# Shaping a minibinder against the stress response protein NhaX

The starting design was a 72-residue minibinder that laid its first strand alongside a strand of NhaX, a stress response protein from Bacillota, and rested its second helix against a neighbouring target helix. All structures and binding outcomes described here were computed, not measured.

Target sequence: MDVKKMVVAYDGSAGSHKALVWAVDLAARLGSNVVVVSVVKPPEFSSSIDEVDEWYEDGEKQYQPLLEQAAAYGEDQGVSLQTEILKGHPAESLIRYASDRKADLIVMGTRGMGGFKSLIIGSVAQKVVTYAKVSVVVVK

Starting design: GLIDKLKKISKEEYKKLRETFEVYVVVPREDQSIAEILVRFLKERDGDDIEIYAYRDEENGRLNIFFRRKEQ

Modelled complex:
Amino acid sequence: MDVKKMVVAYDGSAGSHKALVWAVDLAARLGSNVVVVSVVKPPEFSSSIDEVDEWYEDGEKQYQPLLEQAAAYGEDQGVSLQTEILKGHPAESLIRYASDRKADLIVMGTRGMGGFKSLIIGSVAQKVVTYAKVSVVVVK
Amino acid sequence: GLIDKLKKISKEEYKKLRETFEVYVVVPREDQSIAEILVRFLKERDGDDIEIYAYRDEENGRLNIFFRRKEQ
């Protein structure tokens, strides 16, 4: 068994950045590929497919500069780093993506942008730990 | 293997360690090869400055490994 591909959940939060740094350090030592993934959640309410499309386009615009910064960081560390923006619920999307792309490892932080500081593990990380079919690393 | 030599912990200790870890690894279906790679990496990086604990959840067969720095 080899760690050839890692998926890193990233939303620009301090926690997700710690996870990114941790994953890039590991990848540099192992020669692994890293895919940094941000997930745009669906809107709570929508009356049309055009509104849904606009919602996702806006979310992509928000994540794009964060992912460019992550890619630059990987380049500075000599690590092959790709980026992806997914559409859907975060935990389910991360789990499905990692399985479909045959990732060996998911790396993520304890909380995202909206998590309470008193929570030890946020809801997305808890779902990924519970339901992922690949190994998961949670970085604090 | 390397995993077999880790300090095993009770369910009560597992609950407490979930509050104090720096890195937490969950390995499904007892796939020790990923866990061994990660344990080796952290030992090489941090040396004797880390404590490593393991808990096997009997309900789902998953191996839970916790890494934290030793208290000063």
């Amino acid at each position: 068994m080899d760690v050839k591909k890692m998926v890193v959940a990233y939303d620009g939060s301090a926690g997700s950045h710690k996870a990114l740094v941790w994953a890039v350090d590991l990848a540099a030592r192992l020669g692994s590929n890293v895919v940094v993934v941000s997930v745009v959640k669906p809107p709570e309410f929508s009356s049309s497919i055009d509104e849904v499309d606009e919602w996702y386009e806006d979310g992509e615009k928000q994540y794009q500069p964060l992912l460019e910064q992550a890619a630059a960081y990987g380049e500075d560390q000599g690590v092959s780093l790709q980026t992806e923006i997914l559409k859907g619920h975060p935990a389910e999307s991360l789990i499905r993506y990692a399985s479909d792309r045959k990732a060996d490892l998911i790396v993520m932080g304890t909380r995202g942008m909206g998590g309470f500081k008193s929570l030890i593990i946020g809801s997305v990380a808890q779902k990924v730990v519970t339901y992922a079919k690949v190994s998961v690393v949670v970085v604090k | 293997g390397l995993i077999d030599k880790l300090k095993k912990i009770s369910k009560e200790e597992y609950k407490k360690l979930r509050e104090t870890f720096e890195v937490y690894v969950v390995v499904p279906r007892e796939d020790q090869s990923i866990a061994e790679i990660l344990v080796r990496f952290l030992k090489e990086r941090d040396g004797d400055d880390i404590e490593i604990y393991a808990y096997r959840d009997e309900e789902n067969g998953r191996l839970n490994i916790f890494f934290r720095r030793k208290e000063q």

Binder Glu22, Tyr24 and Val26 paired through backbone hydrogen bonds with target Lys140, Val138 and Val136. Just before this strand, binder Phe21 lay against target Thr110, Ile121, Val138 and Lys140. On the second helix, Phe41 covered target Trp22, Asp25, Leu26 and Arg29, while Arg62, on the binder's third strand, hydrogen-bonded to the target backbone at Val129, Thr130 and Ala132.

## The paired strand and the helix beside it

For the binder carrying Phe21Ala, predicted association was on par with the starting design, which remained the current lead. Alanine only grazed target Lys140, giving up the ring's packing. New hydrogen bonds from binder Arg18 and Asp31 to target Lys140 and Ser135 may have compensated.

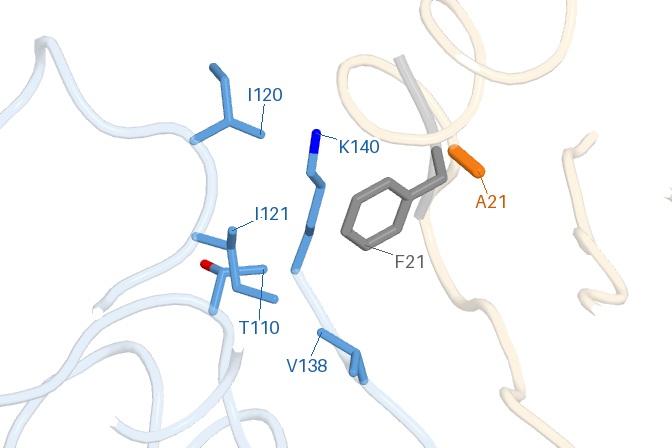
Phe21Ala near target Thr110, Ile121, Val138 and Lys140, with the old side chain gray, the new one orange and target residues blue. Dashes in these pictures mark polar contacts in a single prediction; some don't hold up in repeat predictions, and the text doesn't count them.

The next mutant combined Ser33Ala, Leu38Arg and Arg45His, and the predicted outcome was a steep decline. Along the second helix, position 33 left target Met1, position 38 largely withdrew from target Leu105, and position 45 lost its salt bridge to target Asp25. A charge beside leucine was plausibly unfavorable, although its effect was not isolated.

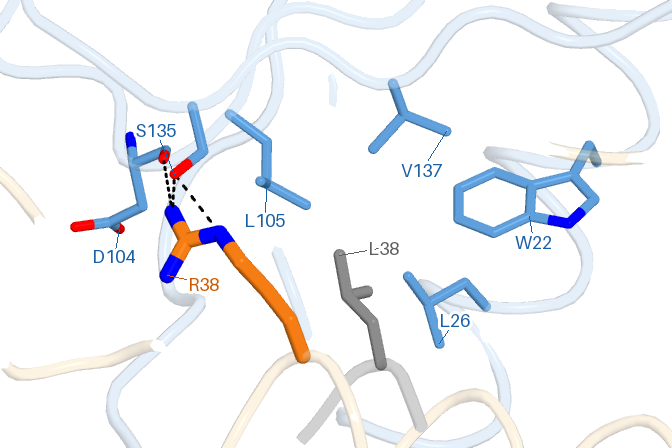
Leu38Arg among target Trp22, Leu26, Leu105 and Val137.

The sequence containing Val23Trp, Pro28Val and Arg62His was predicted to bind more loosely. Binder Trp23 added contacts with target Val137 and Val139, and Val28 reached target Lys133. However, His62 made none of arginine's hydrogen bonds, and binder Phe21 slipped off target Thr110 and Ile121, losses that may have outweighed the gains.

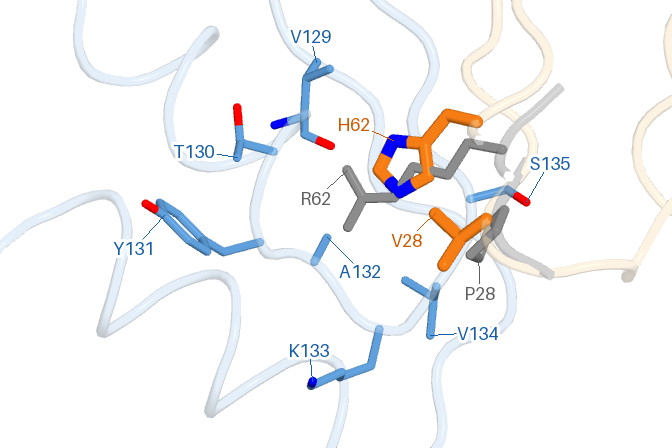
Pro28Val and Arg62His along target Val129 to Ser135.

With Phe21Met, Ser33Leu and Ile34Ser, modelled association was strongly disfavored relative to the current lead. Binder Ser34 gained a hydrogen bond to target Ser135, but Met21 lost the ring's packing and Leu33 left target Met1. Binder Tyr24 also parted from target Ile121 and Val129, suggesting a broad loss of nonpolar burial.

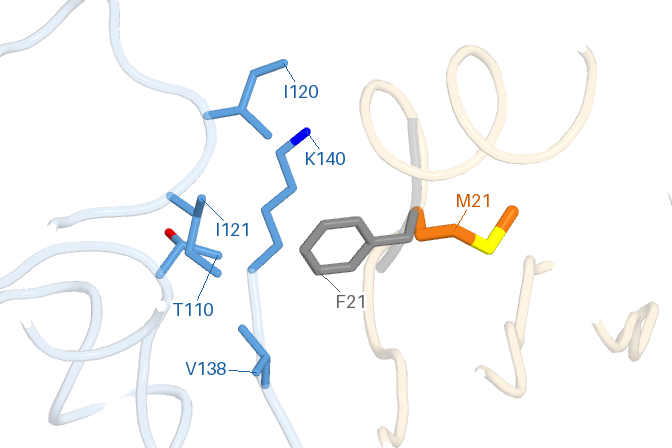
Phe21Met beside target Thr110, Ile121, Val138 and Lys140.

The replacements Glu22Gly, Ile34Thr and Phe41Gly brought a large decline in predicted binding. Gly22 preserved the strand pairing, and Thr34, like isoleucine, only brushed the target. Gly41 lost all steady contact with the target helix. Removing that ring was a likely cost, though glycine can also destabilize helices and strands.

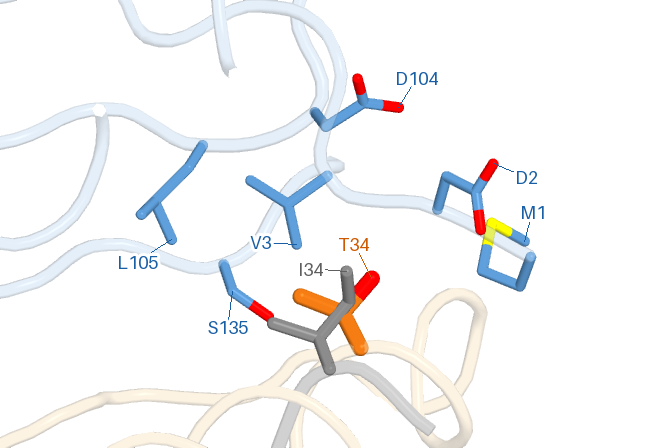
Ile34Thr near target Val3, Asp104 and Ser135.

## The approach to the first strand

The sequence containing Glu19Arg bound with about the same predicted tightness. Either residue, on the binder's first helix, touched target Ile120 and hydrogen-bonded through its own backbone to target Lys140. Neither contact required a particular charge, which probably explained the tolerance.

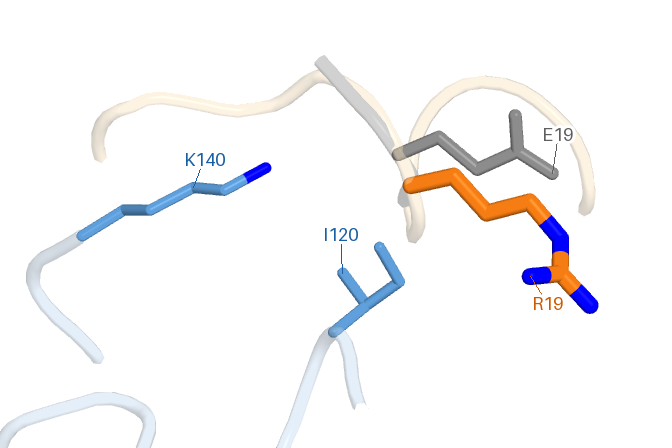
Glu19Arg beside target Ile120 and Lys140.

For the mutant carrying Glu19Pro, Phe21Met and Ile34Arg, computed association was disfavored. Binder Pro19 kept the bond to target Lys140 but left Ile120, and Met21 made little contact. Arg34 gained a salt bridge to target Asp104 and hydrogen bonds to the target backbone, apparently too little to offset the losses.

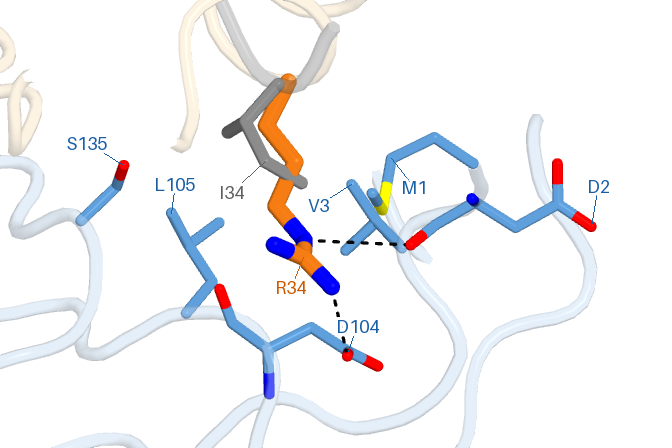
Ile34Arg among target Met1, Asp2, Val3 and Asp104.

Phe21Met was then made alone, and predicted binding declined. Methionine retained only target Ile121 among the ring's partners. A flexible chain may have fitted this surface less well than a flat ring, but the contacts did not explain why alanine had fared better.

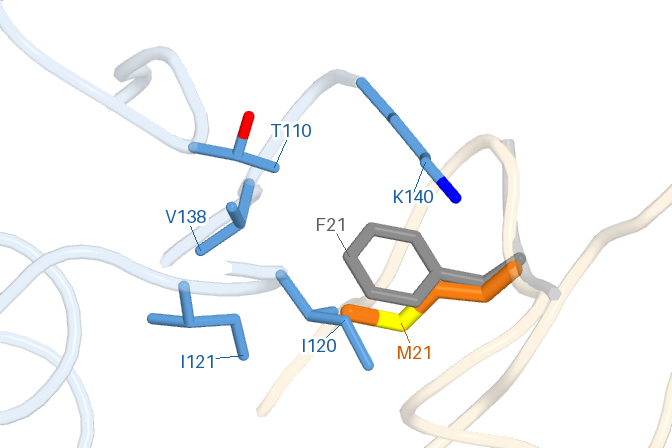
Phe21Met with target Thr110, Ile120, Ile121 and Val138.

The sequence containing Glu22Thr was expected to bind about as tightly as the current lead and was not kept. Its backbone still paired with target Lys140, an interaction that presumably depended little on the side chain.

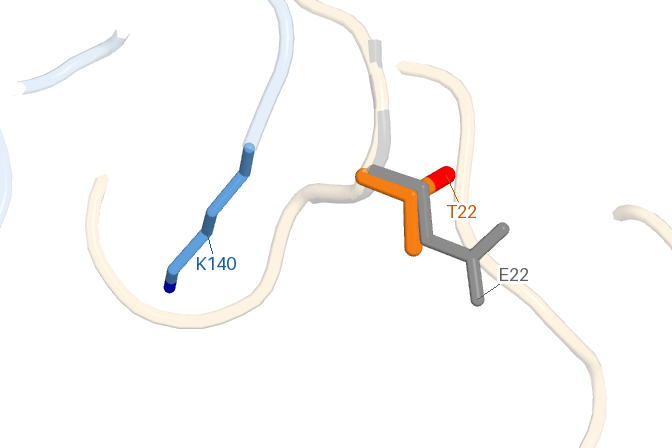
Glu22Thr opposite target Lys140.

For the binder carrying Phe21Leu, predicted association was disfavored. Leucine merely skimmed target Lys140, and binder Arg18 lost its hydrogen bond to target Gln126. Hydrophobicity alone seemed insufficient to reproduce the ring's fit.

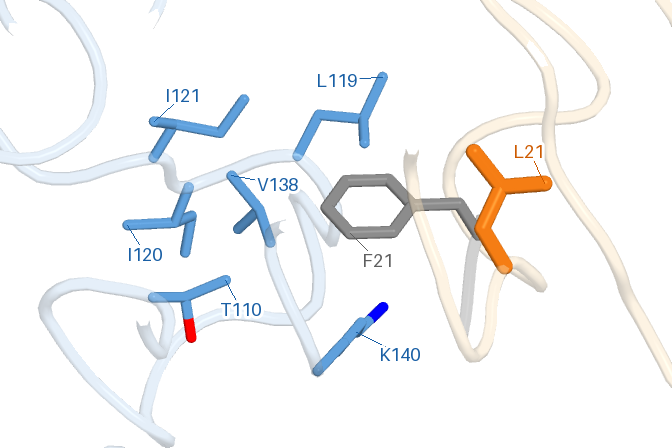
Phe21Leu near target Thr110, Ile121, Val138 and Lys140.

## The loops flanking the target strand

Ser33Asp, Ile50Val and Arg62Lys were introduced together, and the predicted outcome was an improvement. This mutant became the current lead. Binder Asp33 still touched target Met1, Val50 on the second strand made no steady contact, and Lys62 kept the backbone-directed hydrogen bonds while shedding arginine's packing against target Thr130. Binder Ile34 settled against target Val3 and Asp104, which may have helped, but no single replacement could be credited.

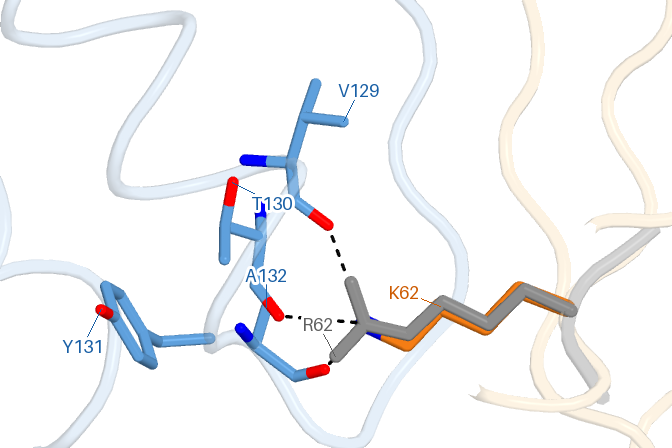
Arg62Lys beside target Val129, Thr130, Tyr131 and Ala132.

On this new background, the sequence containing Phe21Ala was predicted to bind more loosely. It lost the ring's packing and a backbone hydrogen bond that Phe21 now made to target Lys140, while binder Tyr24 left target Ile121. The earlier tolerance of alanine thus appeared to depend on context.

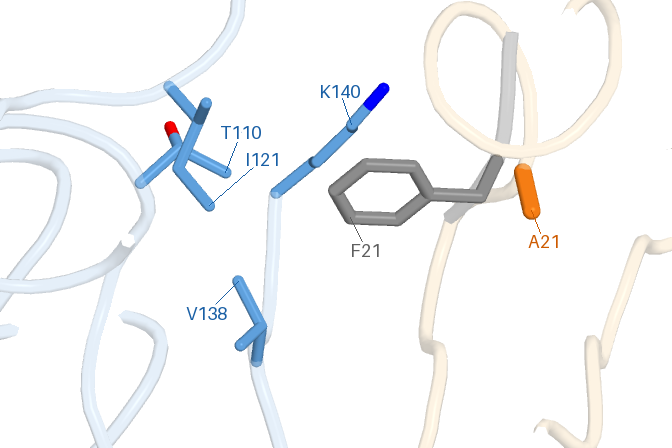
Phe21Ala facing target Thr110, Ile121, Val138 and Lys140.

With Arg18Leu, Phe21Gln and Lys62Tyr, modelled association was strongly disfavored. Binder Leu18 gained contacts with target Ile120 and Lys140, but Gln21 had no steady partner and Tyr62 lost lysine's hydrogen bonds. A bulky phenol was probably a poor substitute for an ammonium group among backbone carbonyls, though its share of the decline was unknown.

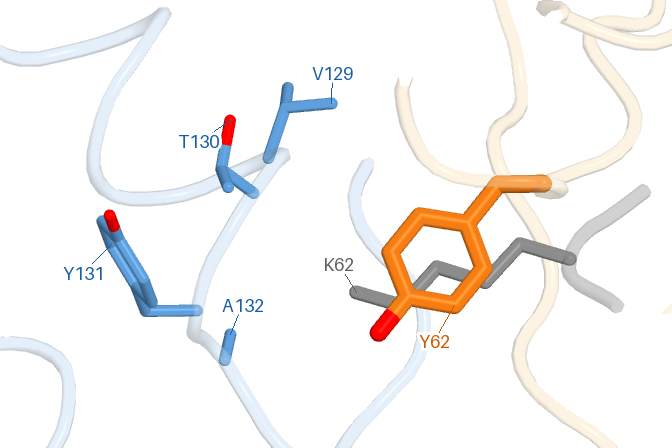
Lys62Tyr near target Val129, Thr130 and Ala132.

Another mutant combined Phe21Asp, Val26Met and Ile37Val, and predicted binding fell sharply. Met26 preserved valine's strand contacts, whereas the shorter Val37 kept target Leu30 but lost Val3. Binder Asp21 retained only its backbone bond to target Lys140, and its charge probably suited the largely nonpolar patch poorly.

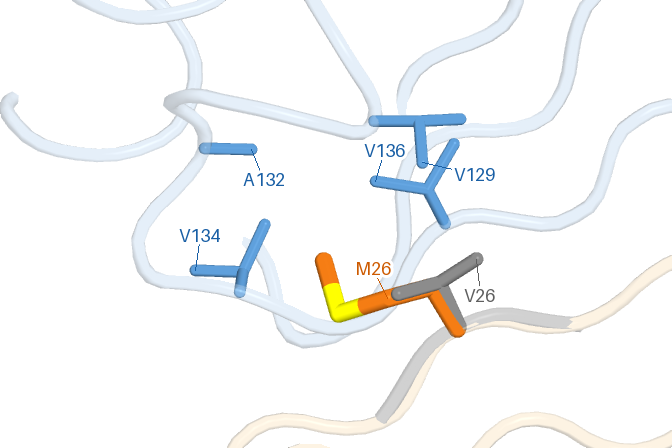
Val26Met among target Val129, Ala132, Val134 and Val136.

The sequence containing Pro28Ala, Asp31Ser and Glu44Ala bound more loosely in the prediction. In the binder's loop, Ala28 exchanged packing against target Ser135 for a backbone hydrogen bond, and Ser31 remained peripheral. Position 44 had no steady contact before or after. Binder Lys62 lost its bond to target Val129, and removing proline may also have loosened the loop.

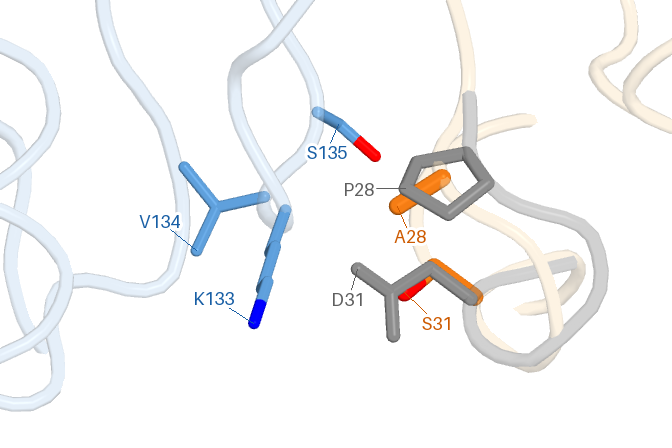
Pro28Ala and Asp31Ser beside target Lys133, Val134 and Ser135.

## The helix face and the adjoining strand

For the binder carrying Ile34Met, predicted association was on par with the current lead, which was retained. Methionine extended this helix position's contacts to target Leu105 and Ser135, but binder Leu38 lost target Leu26, perhaps cancelling the gain.

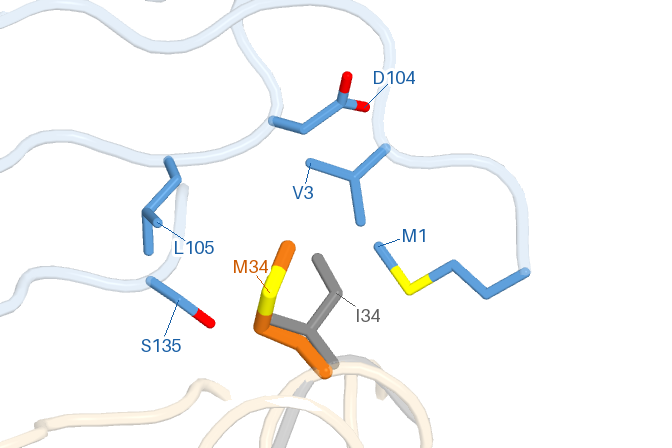
Ile34Met among target Met1, Val3, Asp104, Leu105 and Ser135.

Arg18Ile, Phe21Arg and Ile34Glu together produced a large decline in computed binding. Binder Ile18 and Glu34 had no steady contacts, the latter possibly repelled by target Asp104. Arg21 abandoned the ring's site for a salt bridge with target Asp25, while binder Arg45 lost that same partner and Leu38 and Leu42 lost packing against the target helix, suggesting a shifted pose.

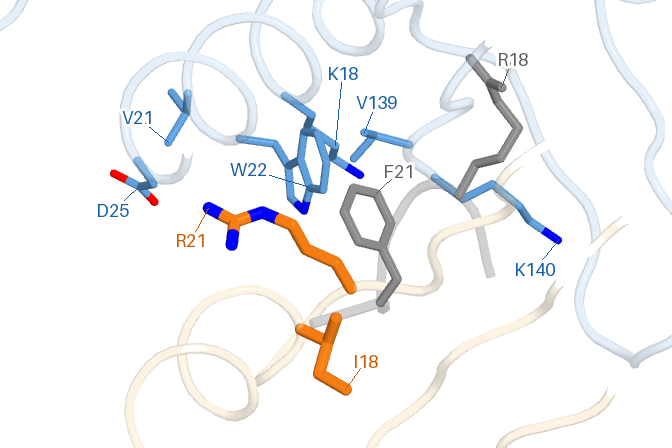
Phe21Arg and Arg18Ile, with the old binder laid onto the new pose, near target Trp22, Asp25, Val139 and Lys140.

The sequence containing Val25Ile was predicted to bind more tightly and became the current lead. This first-strand position rested against target Val137 both before and after, so no new partner explained the gain. Isoleucine kept the β-branching that suits strands, and its extra carbon may have filled the space more closely.

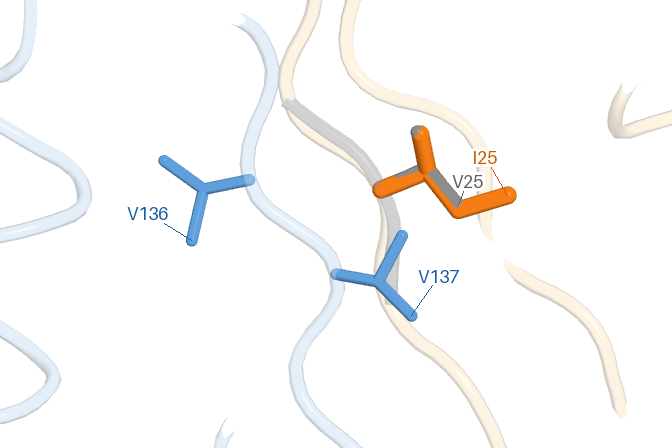
Val25Ile opposite target Val136 and Val137.

## The interface as a whole

The best design carried Val25Ile, Ser33Asp, Ile50Val and Arg62Lys. Its predicted binding was far better than that of the starting design, and its interface was modelled with confidence.

Final design: GLIDKLKKISKEEYKKLRETFEVYIVVPREDQDIAEILVRFLKERDGDDVEIYAYRDEENGKLNIFFRRKEQ

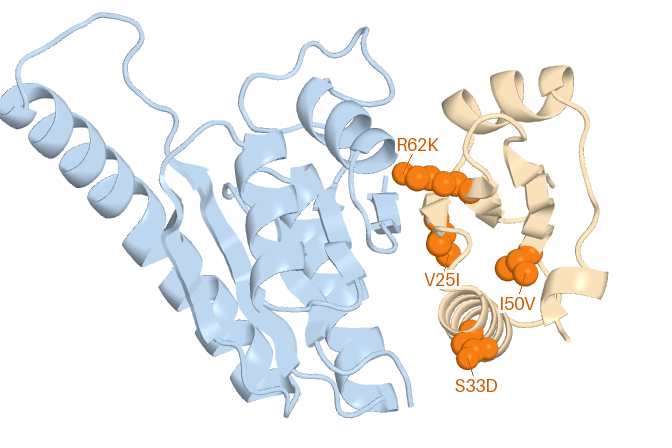
The final complex, with the target pale blue, the binder pale orange and side chains that differ from the start as orange spheres.

The predictions favored a binder that paired with the target strand through the backbone at positions 22, 24 and 26, with Tyr24 and Ile25 supplying nonpolar packing. At binder position 21 they favored phenylalanine, and at position 62 a long, positively charged donor, lysine or arginine, able to reach the target backbone. The best design also kept Pro28 and a hydrophobic helix face of Ile34, Ile37, Leu38, Phe41 and Leu42, although most of these were never varied alone.

Arginine at binder position 19, threonine at 22 and methionine at 34 were tolerated. The predictions argued against methionine or leucine at 21, and against combinations that put polar residues there, rings at 62, a charge at 38 or glycine at 41. Extra polar contacts at the rim generally failed to make up for lost nonpolar packing.